The starting design is an antibody Fv modelled against the HTH HARE-type domain of the probable DNA-directed RNA polymerase subunit delta from Macrococcus caseolyticus. All structures and changes in binding described here come from computation, not experiment.

Target: NSFIDLAYMALSEKGKEVNLYELIDEFKAIGNYSDEEVETRVVQFYTDLNTDGRFLSTGEYMWGLRDW

Starting design: VH: QVQLVESGGGVVRPGRSLRLSCAASGFTFLEYWMNWVRQAPGKGLEWVAYINPKSDVIYYRDSVKGRFTISRDDSKNTLYLQMNSLRTEDTAVYYCARAAFLLGSGGKFSTSLDVWGLGTTVTVSS VL: DIVMTQSPLSLSVTPGEPASISCRSSQSVLDEYGLNLLDWYLQKPGHSPQLLIYLASERFSGVPDRFSGSGSGTEYTLKISRVEAEDVGVYYCMQTFREPATFGQGTKLEIK

Predicted structure:
């Protein structure tokens, strides 16, 4: 699963805003990703967060879902 | 190549309006948070405002809030600053700046102003 | 607002010698995830600012390794191990920990 899909699932489950670092830590735990694998994907993930209509920034590095 | 070019500056009397534009090229403008930063003559840098890609997160420094409006038109790759009710203390060179997501060592990351425009000069005097 | 205070405000350096610029914040800019949200920018005479250092110690792409940043919390330092003529300009620190982002007042570096 892509990081953007994992973020949607994680935010849906939590029901509240989550810091970007916390989301990435959760992805590492769920997908067993190494730090290197995260580094290759995180720039695109940040781009996706900023362009995908399902997500809303609610503060510096804080993300939630628009439909809340 | 990545470039930002501001325009729309000029000399105006207090209480008047100006609209600044910042034309972006060489990158996918719609993916980036954008900022305005200004510099009064002989003074340091002062952050003014930012806007996110979706235009639903906007923040202004207190001294311009209610008078200035930041906006963007992604179809034109252009950032704007509408400046109303101008005061003499708004006299400055205005820069637009791109906020980039930058990786650091140890899995760290942050956003920083990696590309700056050339600046456009606004002078407010009676 | 977080006040950023630089020292010295002006410094004159013999080419080839080191330089050190200090930046102090009125409150910590170290976040809960261990990030020092502090940038350094250089504005060369007649030019717009350019990013040098981010996250207090990370060199931006293309920045020579004679530039280094350090510090944590409220105290940050930019060092140039060997000043060159092209390093002349005004150096600014900036915090991005809390809106509004704020700059230090600048440190002018000149060659003796």
């Amino acid at each position: 699963n892509s990081f953007i899909d994992l973020a949607y699932m994680a935010l849906s489950e939590k029901g509240k805003e989550v810091n970007l670092y916390e989301l990435i830590d959760e992805f590492k735990a769920i997908g067993n990703y190494s730090d290197e694998e995260v580094e290759t994907r995180v720039v695109q993930f940040y781009t996706d967060l900023n362009t995908d209509g399902r997500f809303l920034s609610t503060g510096e590095y804080m993300w939630g879902l628009r439909d809340w | 190549q990545v470039q930002l070019v501001e325009s729309g500056g000029g000399v105006v009397r207090p209480g008047r309006s100006l609209r600044l534009s910042c034309a972006a090229s060489g990158f996918t403008f719609l993916e980036y948070w954008m900022n305005w930063v200004r510099q009064a003559p002989g003074k340091g840098l002062e952050w003014v405002a930012y806007i996110n890609p979706k235009s639903d997160v906007i923040y202004y420094r207190d001294s311009v809030k209610g008078r200035f409006t930041i906006s963007r038109d992604d179809s034109k790759n252009t950032l704007y600053l509408q400046m109303n009710s101008l005061r003499t203390e708004d006299t400055a060179v205005y820069y637009c700046a791109r906020a980039a997501f930058l990786l650091g060592s140890g899995g760290k990351f942050s956003t920083s102003l990696d590309v700056w425009g050339l600046g456009t000069t606004v002078t407010v005097s009676s | 607002d977080i006040v950023m205070t630089q020292s010295p405000l002006s410094l004159s350096v013999t080419p080839g010698e080191p330089a050190s610029i200090s930046c102090r914040s009125s409150q910590s800019v170290l976040d809960e995830y261990g990030l020092n949200l502090l940038d350094w920018y250089l504005q060369k005479p007649g030019h717009s600012p350019q990013l040098l250092i981010y996250l207090a110690s990370e060199r931006f792409s293309g920045v020579p390794d004679r530039f280094s940043g350090s510090g944590s919390g409220t105290e940050y330092t930019l060092k140039i191990s060997r000043v060159e003529a092209e390093d002349v300009g005004v150096y600014y620190c900036m915090q991005t920990f809390r809106e509004p982002a704020t700059f230090g007042q600048g440190t002018k570096l000149e060659i003796k």

Numbering is sequential along each chain. Binder residues are marked heavy-chain or light-chain, and all others belong to the target.

CDR-H3 lays heavy-chain F101, L103 and F109 against a largely hydrophobic helical surface made of L20, Y21, I24, V42, V43 and Y46. Heavy-chain W33 hydrogen-bonds to N50, heavy-chain K54 meets the target backbone where that helix ends, and heavy-chain D56 forms a salt bridge with R66. Light-chain Y33 and L35 rest against Y21. This is the first working design.

Round 1 changes the binder by heavy-chain K54Y + F101I, and the predicted result is impaired binding. The lysine donates hydrogen bonds to the backbone of L49, D52 and F55, whereas tyrosine bonds to that of T51 and G53. Isoleucine keeps V43 and Y46 but loses V42. Either edit could be responsible, and neither is kept.

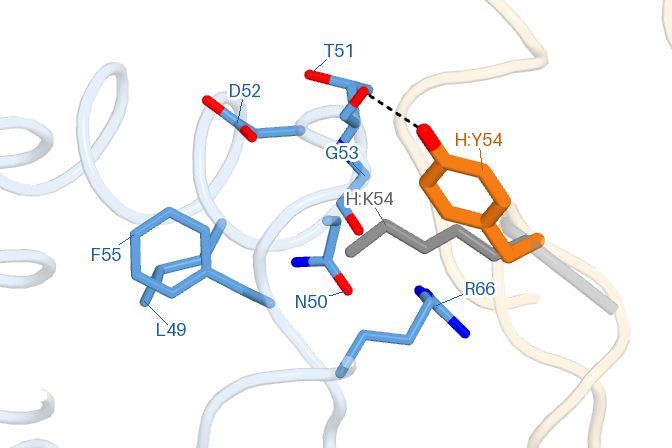
Heavy-chain K54Y, with the old side chain in gray, the new in orange, and target residues including L49, T51, D52, G53 and F55 in blue. Each close-up shows one of several predicted models, with close polar atoms joined by dashes; some don't hold up in repeat predictions, and the text doesn't count them.

In round 2, the expected effect of heavy-chain F109V + light-chain E99K on affinity is detrimental. Valine gives up the ring's packing against L20, Y21 and I24 and settles on V42 and Y46, while the new lysine only grazes E60. The altered packing seems the likelier cause, though the pair leaves this unresolved.

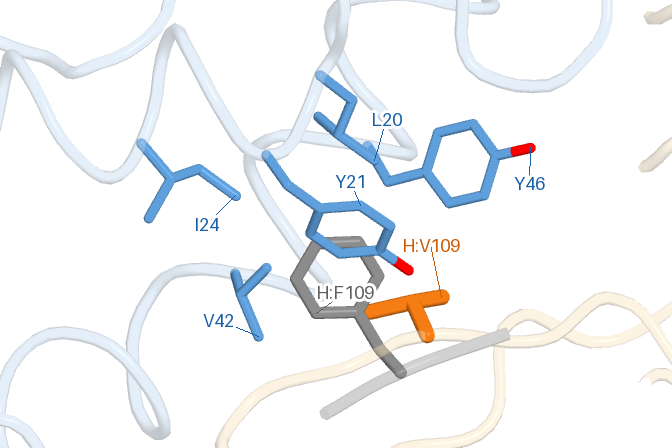
Heavy-chain F109V with target L20, Y21, I24, V42 and Y46.

The heavy-chain E31L + F101L variant of round 3, set against the working design, is predicted to be a far weaker binder. Each leucine keeps its predecessor's partners: T47 for the first, and V42, V43 and Y46 for the second. A charge and an aromatic ring disappear together, but the contacts do not explain so large a loss.

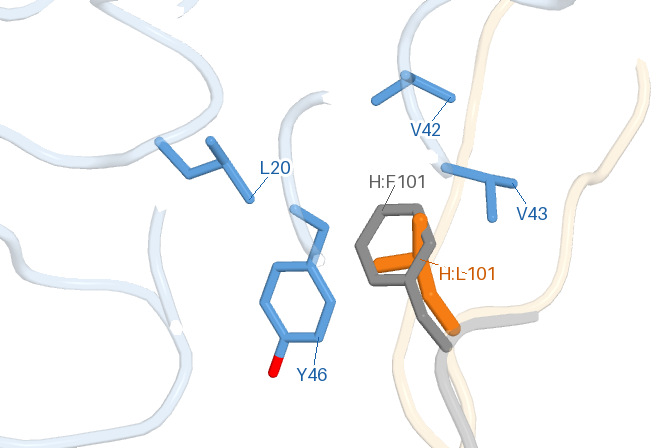
Heavy-chain F101L with target L20, V42, V43 and Y46.

If heavy-chain F101V is introduced alone, as in round 4, binding is expected to stay about the same. Valine reaches only Y46, letting go of V42 and V43. Heavy-chain F109 picks up V42, which may offset the loss. The working design keeps its phenylalanine.

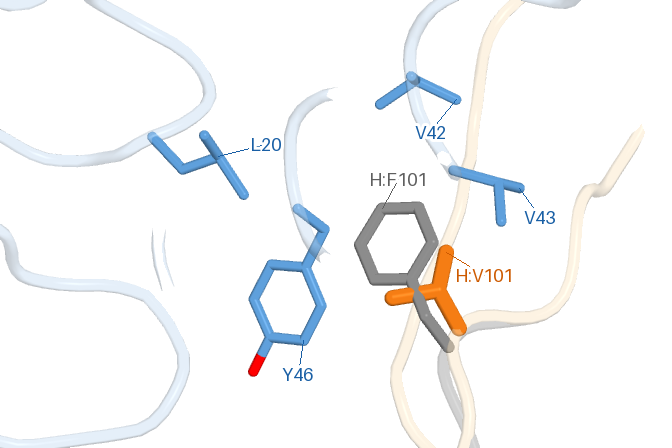
Heavy-chain F101V with target L20, V42, V43 and Y46.

Round 5 makes the single edit heavy-chain F109L, and modelled binding suffers. The backbone hydrogen bond to Y21 survives, but the side chain leaves L20, Y21 and I24 for V42 and Y46. Hydrophobicity alone apparently cannot stand in for the fit of a flat ring.

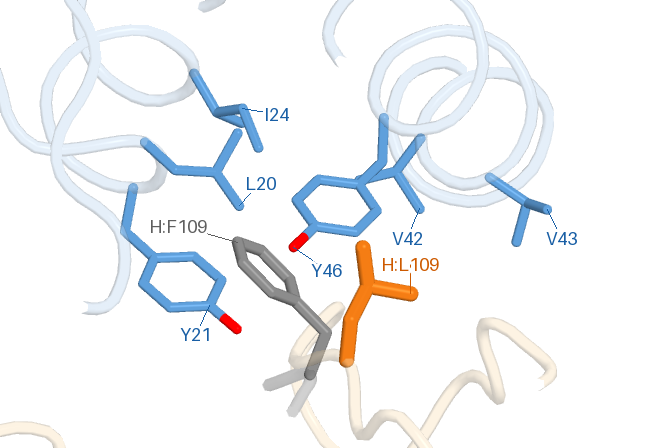
Heavy-chain F109L with target L20, Y21, I24, V42 and Y46.

For heavy-chain F109S + light-chain T96K, in round 6, no effect on affinity is expected. Serine retains only the backbone bond to Y21, and the lysine loses threonine's faint contact with E60. Heavy-chain F101 takes up L20, perhaps compensating. Losing the ring is thus not always costly, at least in this pairing, which is not carried forward.

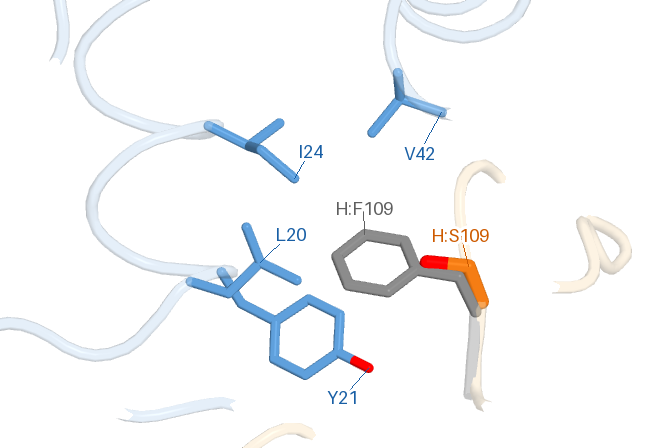
Heavy-chain F109S with target L20, Y21, I24 and V42.

Round 7's heavy-chain L103V variant is computed to bind about as well as the working design. Leucine lies against V43, while the shorter valine merely brushes E39, V42 and V43. The leucine's contact appears to contribute little, though the edit is not adopted in this round.

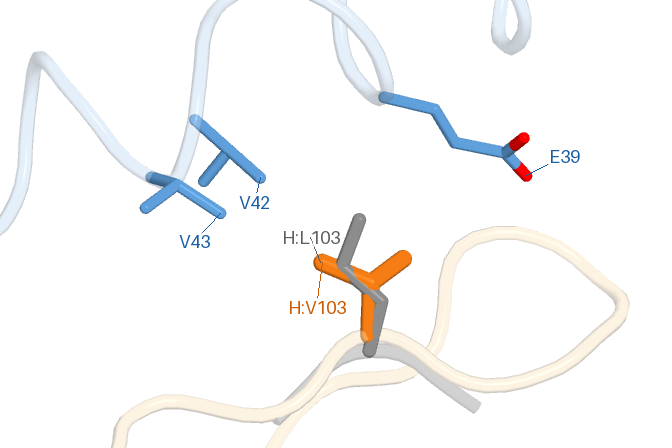
Heavy-chain L103V with target E39, V42 and V43.

If the same position is enlarged by heavy-chain L103W's counterpart in size, the question is one of bulk; round 8 instead introduces heavy-chain F109I, and binding is predicted to weaken. Isoleucine makes backbone bonds to Y21 and Y61 but trades the ring's partners for V42, V43 and Y46. As with valine and leucine here, heavy-chain F101 comes onto T47 and heavy-chain V57 loses S57. Serine brings neither change, so the penalty may arise from aliphatic side chains rearranging the interface.

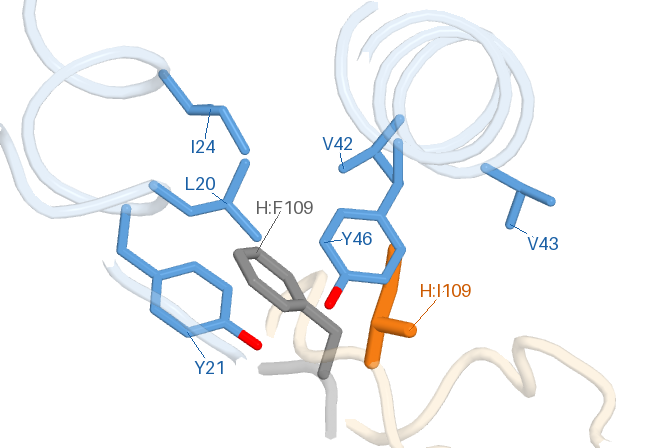
Heavy-chain F109I with target L20, Y21, I24, V42, V43 and Y46.

Round 9 changes the binder by heavy-chain L103W, with no net effect on predicted binding. The indole spreads over V38, E39 and V42 in place of leucine's contact with V43. Since smaller and larger residues both pass, this position probably lies at a tolerant edge of the interface.

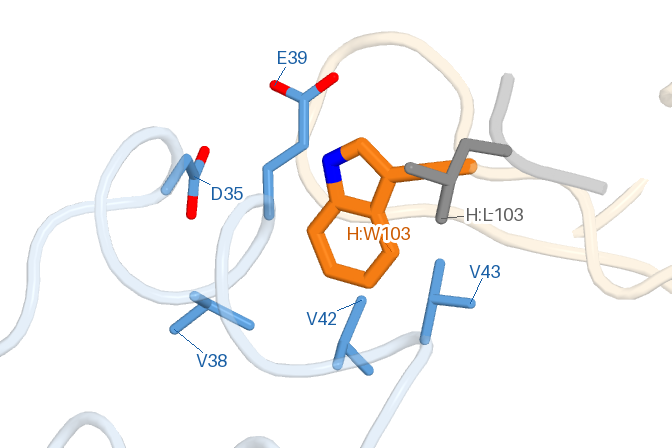
Heavy-chain L103W with target D35, V38, E39, V42 and V43.

In round 10, the computed effect of heavy-chain T111F on affinity is negligible. Phenylalanine keeps Y46 and adds packing against E60 and Y61, but the threonine's backbone hydrogen bond to Y61 is lost. The extra surface and the missing bond may cancel.

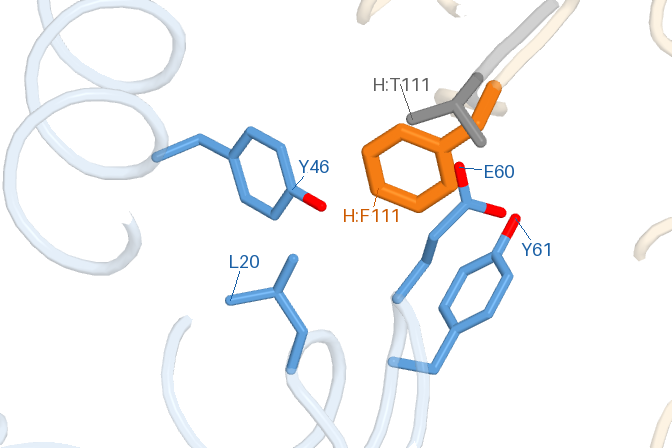
Heavy-chain T111F with target L20, Y46, E60 and Y61.

The light-chain L35W variant of round 11 is modelled as a weaker binder than the working design. Tryptophan lies against Y21 as leucine does, but the backbone bond from heavy-chain F109 to Y21 disappears. Bulk in CDR-L1 plausibly interferes with the seating of CDR-H3.

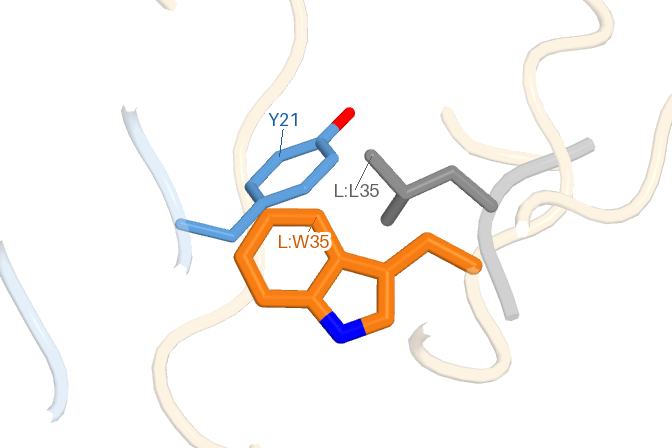
Light-chain L35W with target Y21.

If light-chain F97L is introduced, as in round 12, predicted binding stays much the same. This CDR-L3 phenylalanine only skims E60, and leucine makes no lasting contact, so little seems to be at stake. The working design is still the starting one.

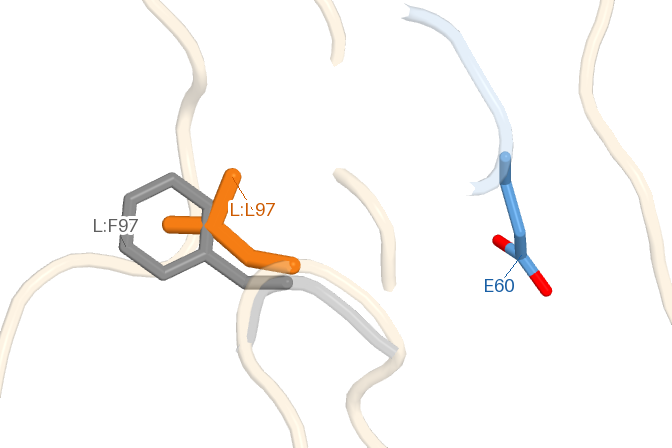
Light-chain F97L with target E60.

Round 13 makes the edit heavy-chain S110L, and a severe impairment of binding is predicted. Serine has only a glancing contact with Y61, and the leucine variant cannot be placed reliably on the target, leaving no contacts to compare. Between heavy-chain F109 and T111, both bonded to the target through their backbones, a bulky residue might distort the loop.

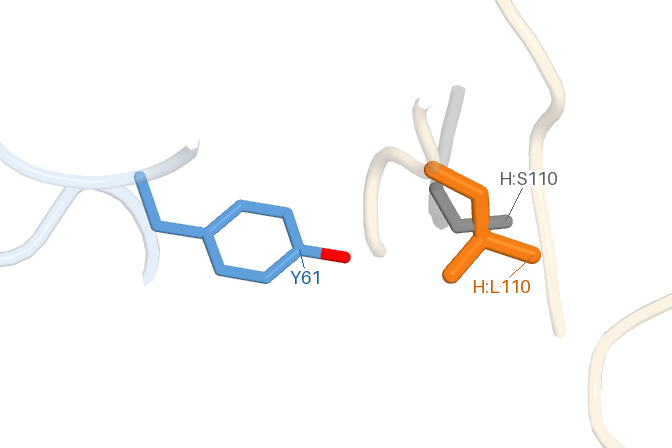
Heavy-chain S110L with target Y61.

The expected effect of heavy-chain G107L on affinity, in round 14, is slightly beneficial. Glycine scarcely reaches Y21 and E39, whereas leucine lies along D35, V38 and E39. Covering the valine and the nonpolar stems of the acidic side chains probably supplies the gain. Heavy-chain F101 also gains L20, while heavy-chain L103 leaves V43. The edit enters the working design.

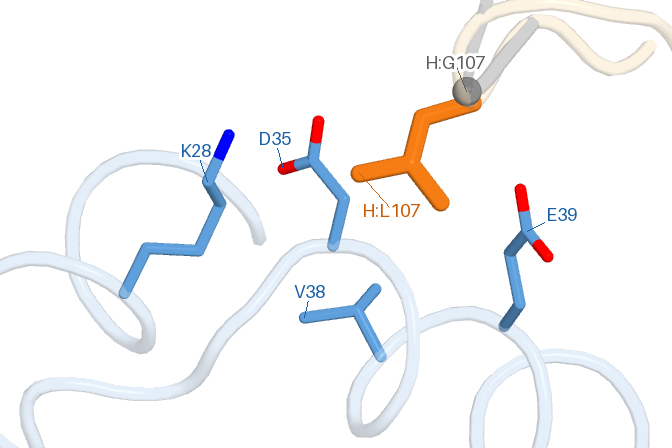
Heavy-chain G107L with target K28, D35, V38 and E39.

Round 15's light-chain Y33R variant, set against this new working design, is predicted to be an equivalent binder. Arginine keeps Y21 but exchanges the tyrosine's contact with N19 for a salt bridge to D25. Exposed ion pairs often gain little over their interactions with water, which may apply here. The tyrosine stays.

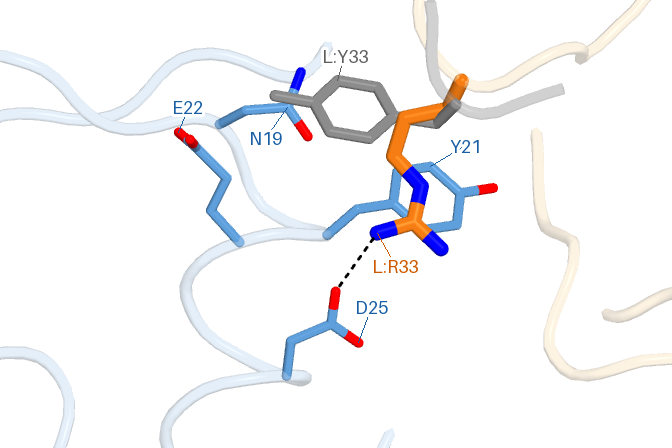
Light-chain Y33R with target N19, Y21, E22 and D25.

If heavy-chain F101I is introduced by itself, as in round 16, binding is expected to weaken. Isoleucine holds V43 and Y46 but loses L20 and V42, and heavy-chain W33 moves from S57 to G59 and E60. Size alone is an unlikely explanation, since the smaller valine is tolerated in round 4. Isoleucine's shape may fit poorly, or the ring may matter more now that it reaches L20.

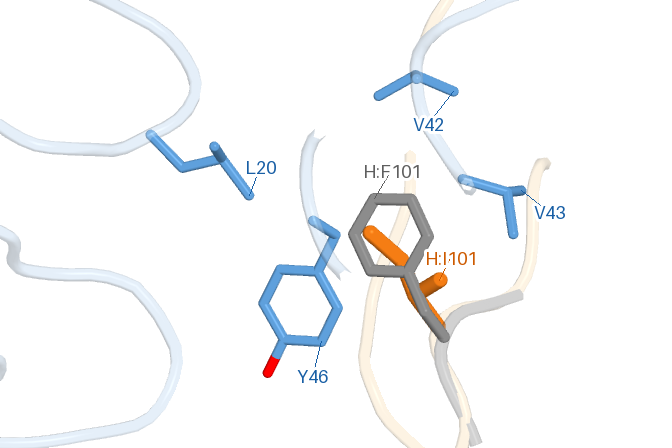
Heavy-chain F101I with target L20, V42, V43 and Y46.

Round 17 changes the binder by heavy-chain L103V + light-chain A101Y, and a slight enhancement of modelled binding follows. Valine loosens the leucine's hold on E39 and V42, while tyrosine hydrogen-bonds to E60 from a position where alanine has no stable contact. Heavy-chain W33 and T111 also close against E60. The valine's neutrality in round 7 points toward the tyrosine, although that comparison uses an earlier working design. Both edits are carried forward.

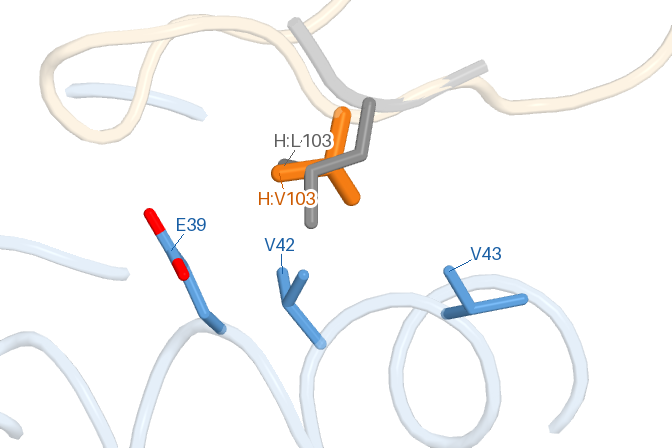
Heavy-chain L103V with target E39, V42 and V43.

For heavy-chain L30Y, in round 18, essentially no effect on affinity is expected. Tyrosine firms up a marginal contact with T51, but elsewhere light-chain Y33 loses a hydrogen bond to E22. The changes may balance, and the leucine is retained.

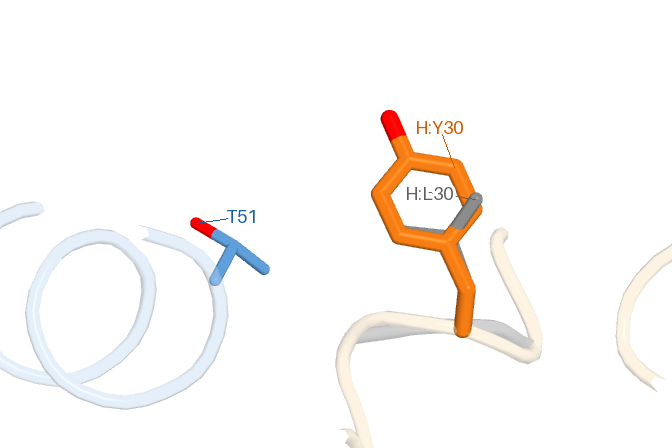
Heavy-chain L30Y with target T51.

The light-chain L35A variant of round 19 is predicted to be a stronger binder than the working design. By now the leucine has no persistent target contact, and alanine only grazes Y21. Heavy-chain F109 gains a backbone bond to Y61, heavy-chain E31 reaches T51 and heavy-chain V57 reaches T58, although the salt bridge to R66 and the contact of heavy-chain T111 with Y46 are lost. Together with tryptophan's penalty, this suggests that a small residue here lets the heavy-chain loops seat better. The edit is kept.

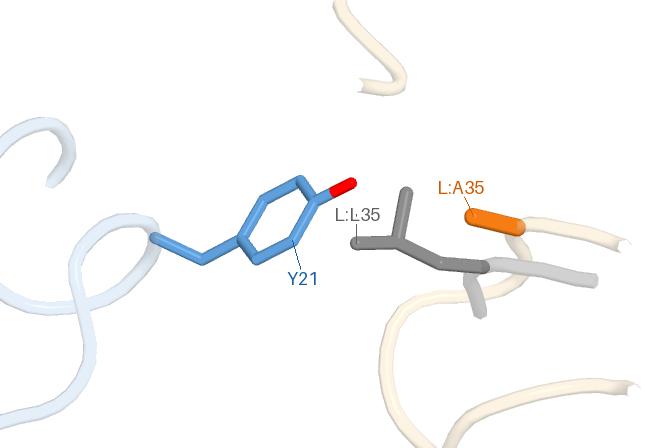
Light-chain L35A with target Y21.

The best design of the series carries heavy-chain L103V + G107L and light-chain L35A + A101Y. Its interface is modelled with confidence, and its predicted binding is far better than that of the start.

Final design: VH: QVQLVESGGGVVRPGRSLRLSCAASGFTFLEYWMNWVRQAPGKGLEWVAYINPKSDVIYYRDSVKGRFTISRDDSKNTLYLQMNSLRTEDTAVYYCARAAFLVGSGLKFSTSLDVWGLGTTVTVSS VL: DIVMTQSPLSLSVTPGEPASISCRSSQSVLDEYGANLLDWYLQKPGHSPQLLIYLASERFSGVPDRFSGSGSGTEYTLKISRVEAEDVGVYYCMQTFREPYTFGQGTKLEIK

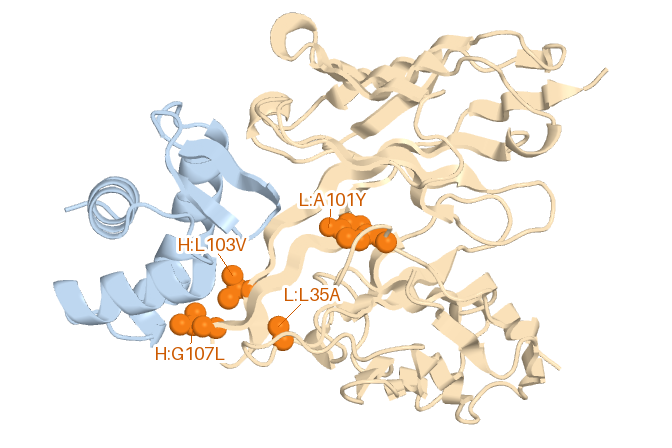
The final complex, with the target in pale blue, the binder in pale orange and the side chains that differ from the start as orange spheres.

Against this target, the predictions favor phenylalanines at heavy-chain 101 and 109 to cover the helical surface of L20, Y21, I24, V42, V43 and Y46, with leucine at heavy-chain 107 extending the contact to D35, V38 and E39. Hydrogen bonds surround this core. The CDR-H3 backbone engages Y21 and Y61, heavy-chain W33 engages N50, heavy-chain K54 meets the backbone of L49, D52 and F55, and heavy-chain T111 and light-chain Y101 offer hydroxyl groups to E60. Light-chain 35 is best kept small, while heavy-chain 103 accepts a range of sizes.

The predictions disfavor bulk at light-chain 35, leucine at heavy-chain 110, aliphatic replacements at heavy-chain 109 and isoleucine at heavy-chain 101, along with the heavy-chain pairs E31L + F101L and K54Y + F101I. An added contact or salt bridge often changes little, and the favored designs extend the interface while leaving the rings and backbone bonds of CDR-H3 in place.